Client: The target is a heavy metal-associated domain-containing protein from uncultured Gilvimarinus sp.

Target sequence: MNNDIVSNTTEVKARGCCCAKPSQAKAGGGSSPSTDKDTPVYKLSVKGAHCGGCKARIEQALSSVAGVTGATMDLESGIALVSGSVAAEALLEALDGANYSASIID

Starting binder sequence: SFMALMRMRRILRRKRRNMERLREEVKRIESVEELRERRVNLIGNYEFIDEQFKKLSPEDQQVVRDLVNDVLDLIMEIIMLVEDLIEELQQ

Predicted structure:
Amino acid sequence: MNNDIVSNTTEVKARGCCCAKPSQAKAGGGSSPSTDKDTPVYKLSVKGAHCGGCKARIEQALSSVAGVTGATMDLESGIALVSGSVAAEALLEALDGANYSASIID
Amino acid sequence: SFMALMRMRRILRRKRRNMERLREEVKRIESVEELRERRVNLIGNYEFIDEQFKKLSPEDQQVVRDLVNDVLDLIMEIIMLVEDLIEELQQ
């Protein structure tokens, strides 16, 4: 019996509405603020993460925390890198719920 | 500091609850390979807790020793359960 998986990406096809016709419009200061919203990168040393499925589980747990914008686990080094506006404790708690113990590295 | 110890106790209590849940979950695993992965993970959890405990001063160790031992004993119990389950599946 197959699991029916609800698509978690309900991409509504937005009606693309180009507001600006290209070209010779007045030279407006299109303000394209280059925001580099930089959020700190946390490095987490994760113990016991040696299995092939551990990368996906760890990345999923970290990505589920509100405020996380990126999470990547490197099984060889045992280090996960997390970016986002998020408290370190929330990351450690999420990993603990997935049964991984971790600590913050400088 | 006192706040760091309170945080550690909260983390250890949560770890105990998570491990109690895992203890029931491993009984449903029918794959030897998955059980072996769980064993490696459990050893890692044991080592992590032991290392964090050893970094504490002797005074702070006394504050959390009983809770740390409860969690380490539970992890060891689950490791032994996983080893028994592997043996049963390999017969």

Consultant: All structures and binding changes here are a model's predictions for each variant, not measurements.

Client: The first candidate changes the starting binder's Arg7 to Pro, Lys15 to Leu and Val40 to Glu. What happens?

Consultant: Predicted binding is greatly reduced, with no reliable placement on the target. In the binder's first helix, Arg7 forms a salt bridge with target Glu89, while Lys15 pairs with Asp96 and hydrogen-bonds to Ser101. Proline and leucine can do neither, and proline may disrupt the helix. Val40, in the second helix, rests against target His50. The mutations' separate effects are unknown.

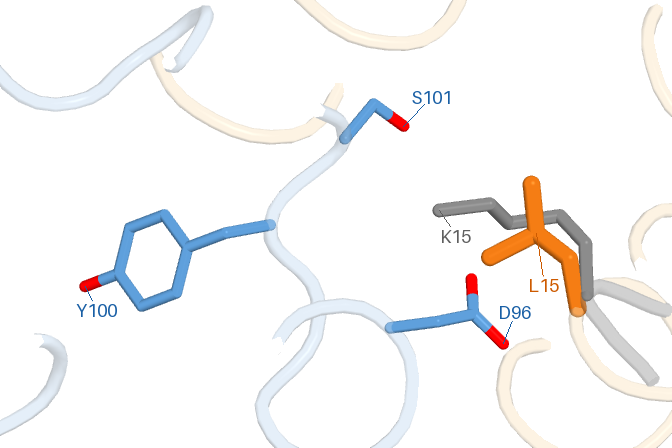
Lys15 to Leu, overlaid on the earlier pose near target Asp96, Tyr100 and Ser101, with the old side chain gray, the new one orange and target residues blue. Only one of the repeated predictions is pictured each time, with dashes for its possible hydrogen bonds; the discussion ignores those that don't recur across predictions.

Client: How about Arg14 to Gln, Lys15 to Arg and Gly44 to Glu?

Consultant: Predicted affinity decreases sharply, and the complex becomes uncertain. Arg14 lies against target Glu93 and forms a salt bridge with Asp96, which neutral glutamine cannot keep. Arginine at 15 preserves the charge but alters the shape. Glutamate adds bulk where Gly44 just grazes target Lys47 and Gly48. Any of these could contribute.

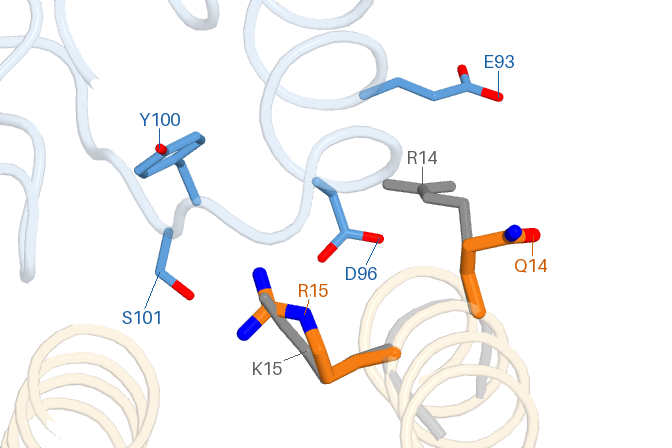
Lys15 to Arg and Arg14 to Gln, overlaid on the earlier pose beside target Glu93, Asp96 and Ser101.

Client: And Leu22 to Arg, Gly44 to Arg and Glu51 to Gln?

Consultant: Predicted binding is much reduced, leaving no trustworthy pose. Glutamine removes the charge behind Glu51's salt bridge to target Lys47, and arginine at 44 could crowd or repel that same lysine. Leu22 only brushes target Asn99. I can't single out a cause.

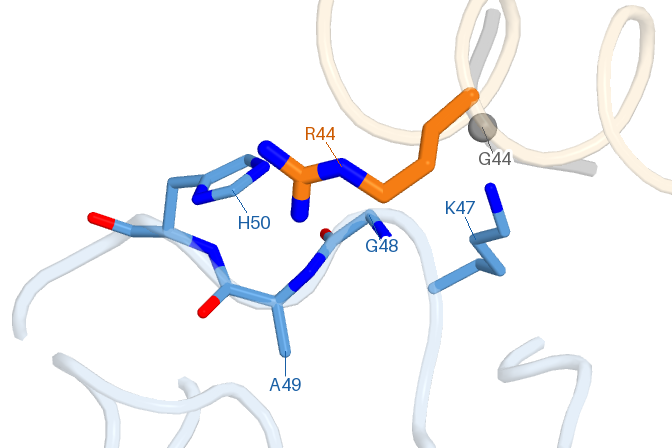
Gly44 to Arg, overlaid on the earlier pose near target Lys47, Gly48 and His50.

Client: What does Val40 to Glu do alone?

Consultant: Predicted binding is essentially unchanged. Valine's nonpolar contact with target His50 gives way to a hydrogen bond, apparently an even trade. This suggests the first candidate's loss involves its other mutations. The starting binder remains the working design.

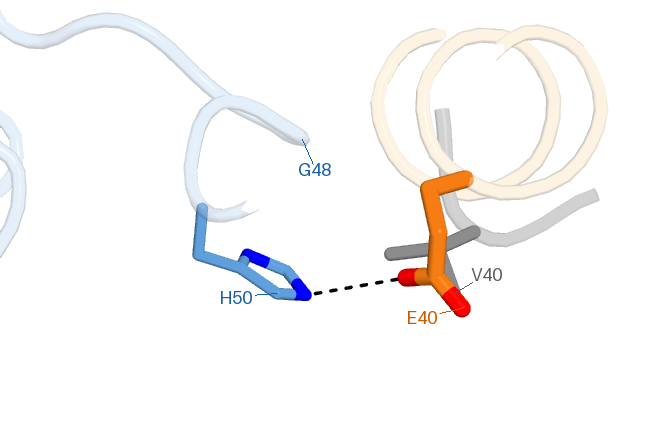
Val40 to Glu, with target Gly48 and His50.

Client: What about Asn18 to Asp, Gly44 to Ala and Glu51 to Asp?

Consultant: There is a large decrease in predicted affinity, and the binder's position is unresolved. Asn18, in the first helix, hydrogen-bonds to the side chain and backbone of target Asp96. Aspartate would lose that donor ability and face a like charge. The shorter acid at 51 may not reach target Lys47, and alanine takes extra room at 44. These explanations remain inseparable.

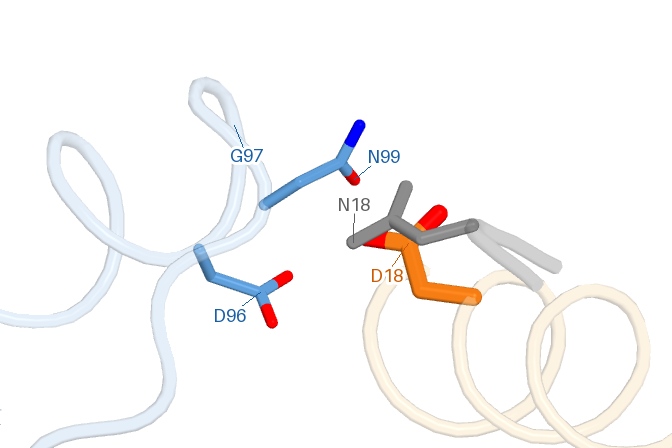
Asn18 to Asp, with target Asp96, Gly97 and Asn99.

Client: How does Arg7 to Phe fare?

Consultant: Predicted binding is severely reduced, with no dependable docking. Phenylalanine cannot replace the salt bridge to target Glu89. It suits a helix better than proline does, so the lost charge is a plausible explanation.

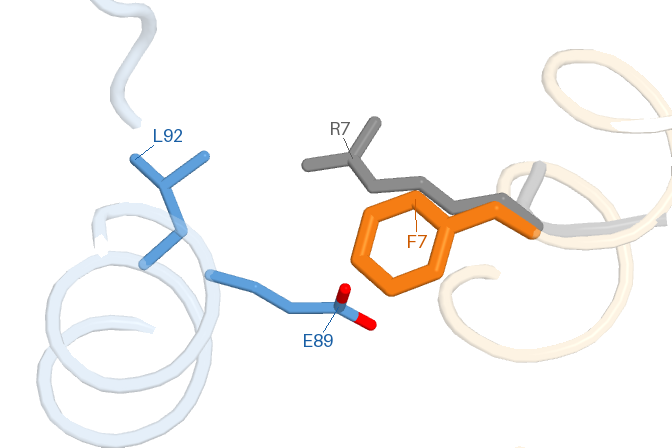
Arg7 to Phe, overlaid on the earlier pose beside target Glu89 and Leu92.

Client: And Arg38 to His, in the second helix?

Consultant: Predicted affinity decreases steeply, and no convincing complex forms. Arg38 makes only glancing contact with target Asn99, so the contacts don't explain a loss this large.

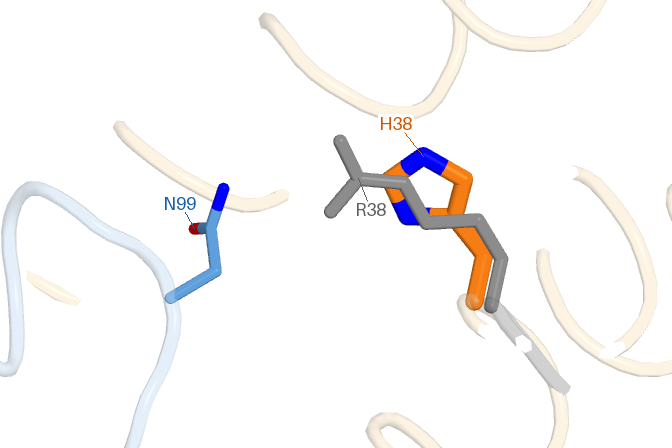
Arg38 to His, overlaid on the earlier pose near target Asn99.

Client: What follows from Arg14 to Lys?

Consultant: Predicted binding is greatly reduced, and the pose is unreliable. Lysine keeps the positive charge, but lacks arginine's reach and broad, flat tip. That shape may be what lets Arg14 lie on target Glu93 while pairing with Asp96.

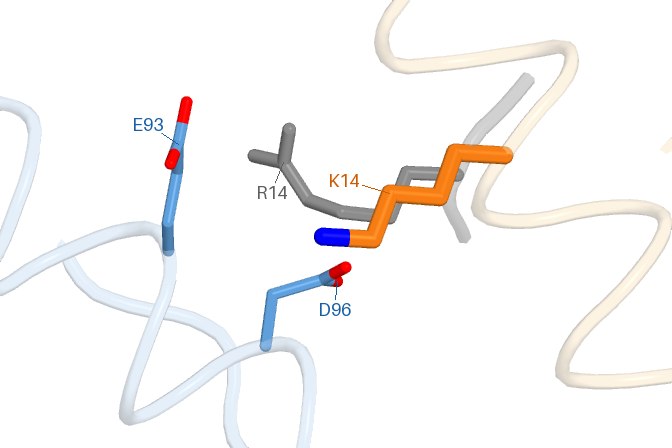
Arg14 to Lys, with target Glu93 and Asp96.

Client: What about Asn41 to Trp?

Consultant: Predicted affinity decreases a great deal, with no clear binding arrangement. From the second helix, Asn41 hydrogen-bonds to the backbone of target Asn99 and sits against Tyr100. Tryptophan is probably too bulky for this spot beside the target's loop.

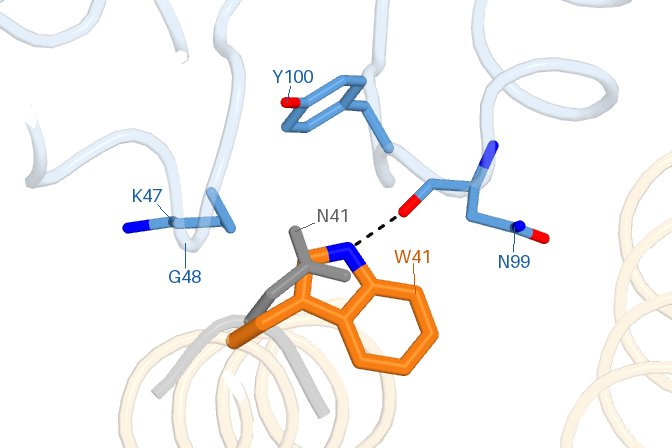
Asn41 to Trp, among target Lys47, Gly48, Asn99 and Tyr100.

Client: And Arg10 to Gln, in the first helix?

Consultant: Predicted binding is reduced, though less drastically, and the placement is doubtful. Arg10 has no persistent target contact. Its charge might help attract the acidic patch around target Glu89, but that is conjecture.

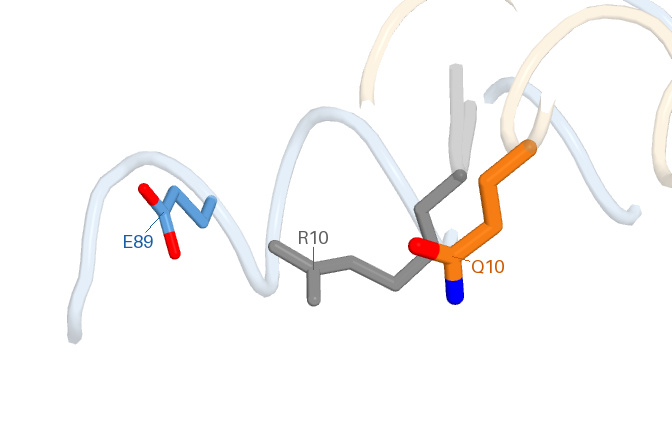
Arg10 to Gln, near target Glu89.

Client: What happens with Arg14 to His?

Consultant: Predicted affinity decreases heavily, without a credible pose. Histidine is shorter and mostly neutral, a poor substitute beside target Glu93 and Asp96. Together with the lysine result, this suggests that both charge and shape matter. The working design is still the starting binder.

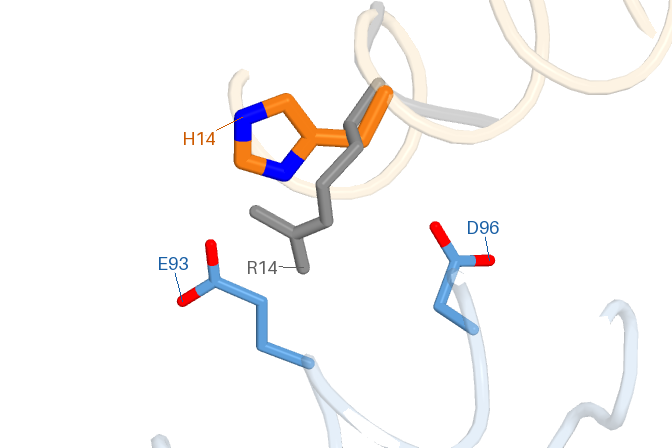
Arg14 to His, overlaid on the earlier pose beside target Glu93 and Asp96.

Client: How about Asn41 to Gln?

Consultant: Predicted binding is greatly improved. Gln41 keeps the hydrogen bond to target Asn99's backbone, adds one to Ala98's backbone, and nestles against Asn99 as well as Tyr100. One extra carbon seems to extend the amide's reach without tryptophan's bulk. Elsewhere, binder Arg14 settles against Asp96 and binder Glu34 gains a salt bridge with Arg57, while binder Phe48 loses contact with Ser103. This becomes the working design.

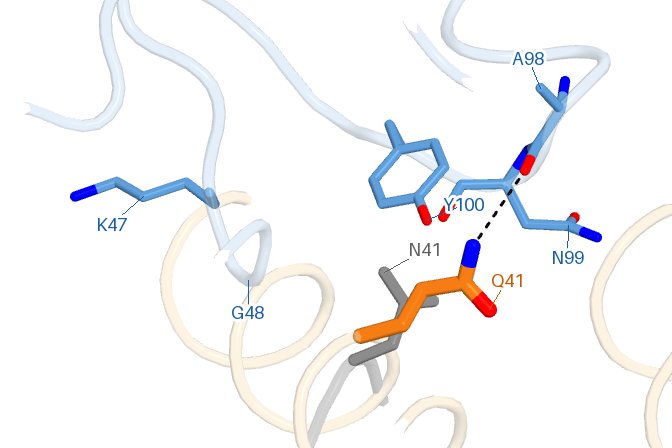
Asn41 to Gln, with target Ala98, Asn99 and Tyr100.

Client: With that in place, what does Tyr46 to Met do?

Consultant: Predicted affinity increases clearly. Neither side chain at this second-helix position makes lasting contact with the target, so the interface offers no direct explanation. Packing within the binder may be involved. Met46 joins Gln41 in the working design.

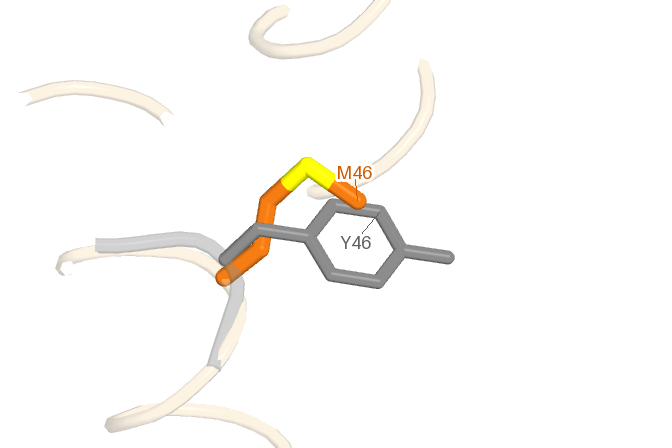
Tyr46 to Met, with the old binder overlaid on the new pose and no target residue close enough to draw.

Client: What about Asn18 to Arg, Glu33 to Asn and Gln41 to Leu?

Consultant: Predicted binding is sharply reduced, and the model cannot settle on a complex. Leucine cannot make Gln41's hydrogen bonds to the backbone of target Ala98 and Asn99. Arginine may be too long to mimic Asn18's bonds to Asp96, while Glu33 has no regular target partner. The loss belongs to the combination.

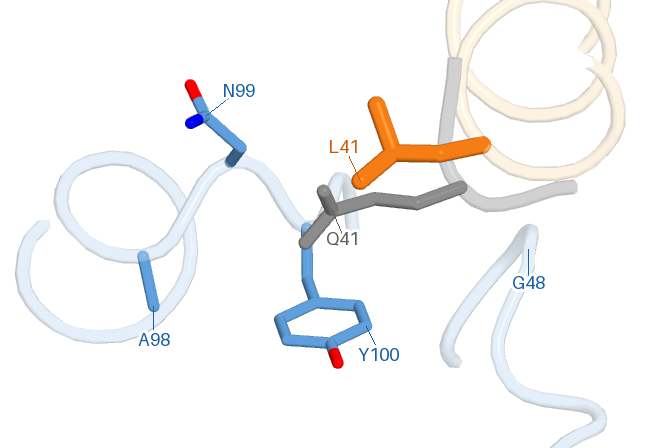
Gln41 to Leu, with target Ala98, Asn99 and Tyr100.

Client: And Phe48 to Tyr, in the second helix?

Consultant: Predicted binding is about unchanged, although the pose shifts. Both rings rest on target Ser101, and the added hydroxyl finds no evident partner. The working design keeps phenylalanine.

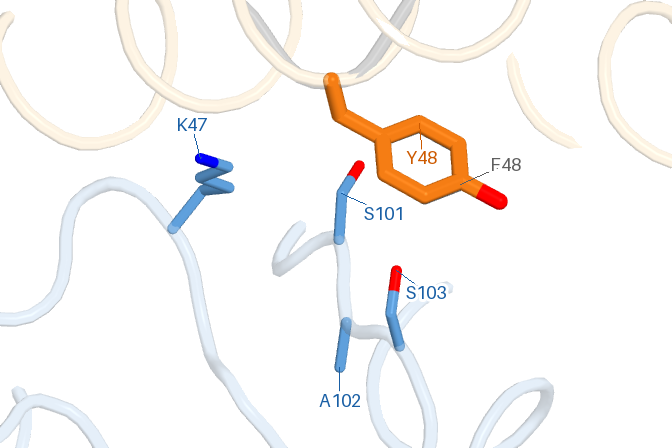
Phe48 to Tyr near target Lys47, Ser101, Ala102 and Ser103, with the old binder overlaid on the new pose.

Client: How does Glu83 to Leu fare?

Consultant: It leaves predicted binding much the same. This third-helix position has no consistent target contact with either residue, which probably explains the tolerance. The mutation is not kept.

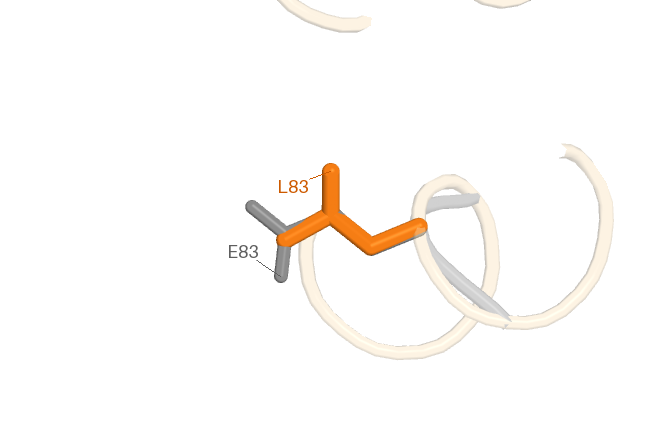
Glu83 to Leu, with the old binder overlaid on the new pose and no target residue close enough to draw.

Client: What about Phe48 to Trp, Gln52 to Glu and Leu72 to Met?

Consultant: Predicted affinity increases plainly. Where phenylalanine rests only on target Ser101, Trp48 spreads across Lys47, Ser101 and Ala102, and hydrogen-bonds to Ala102's backbone and to Ser103. Its larger ring and nitrogen donor seem suited to this surface. Binder Lys15 also gains packing against Asp96. Position 52 only skims Ser103 before and after, and position 72, in the third helix, stays uninvolved. Tryptophan is the likeliest contributor, but is not tested alone. All three enter the working design.

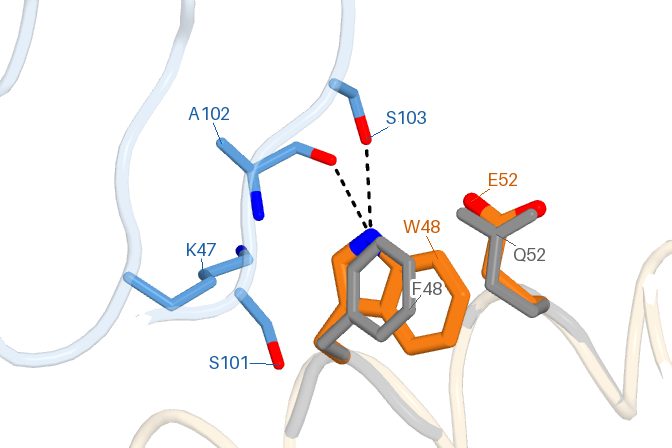
Phe48 to Trp and Gln52 to Glu near target Lys47, Ser101, Ala102 and Ser103, with the old binder overlaid on the new pose.

Client: Which design is best overall?

Consultant: That last candidate, carrying Gln41, Met46, Trp48, Glu52 and Met72. Its predicted binding is greatly improved over the start, and its interface is modelled with confidence.

Final binder sequence: SFMALMRMRRILRRKRRNMERLREEVKRIESVEELRERRVQLIGNMEWIDEEFKKLSPEDQQVVRDLVNDVMDLIMEIIMLVEDLIEELQQ

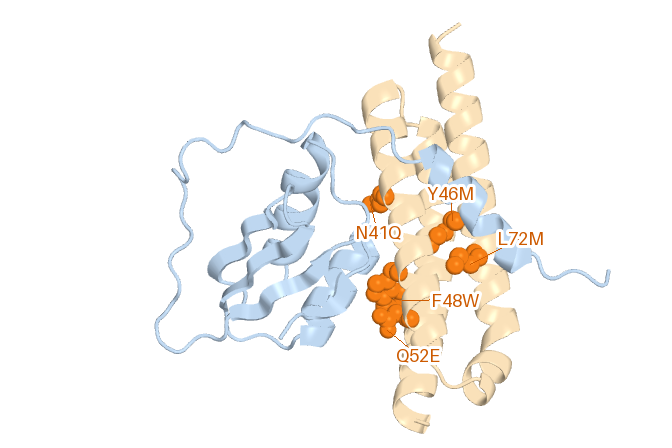
The final complex, with the target pale blue, the binder pale orange and side chains differing from the start as orange spheres.

Client: So what does this target want from a binder?

Consultant: The predictions favor positive side chains on the binder's first helix facing the target's acidic helix: Arg7 for Glu89, Arg14 for Glu93 and Asp96, and Lys15 for Asp96. Asn18 supplies neutral hydrogen bonding there, although positions 15 and 18 are only tested in combinations.

On the second helix, they favor amides against the target's loop: Gln41 for the Ala98 and Asn99 backbone, and Asn45 for Asn99 and Ser101. A large aromatic with a hydrogen-bond donor, Trp48, appears to suit the adjoining strand. In the final model, binder Glu51 and Glu37 pair with target Lys47 and Arg57. Met46 helps for unclear reasons, while positions 40 and 83 tolerate the changes tried.

The predictions argue against replacing Arg7 or Arg14, even with lysine at 14, and against a bulky ring at 41. Arg10 and Arg38 are worth keeping despite scant contact, even though Arg38 ends up near the like charge of target Arg57. Every candidate that enlarges Gly44 has reduced predicted binding, but always alongside other mutations, so keeping it small is only a precaution.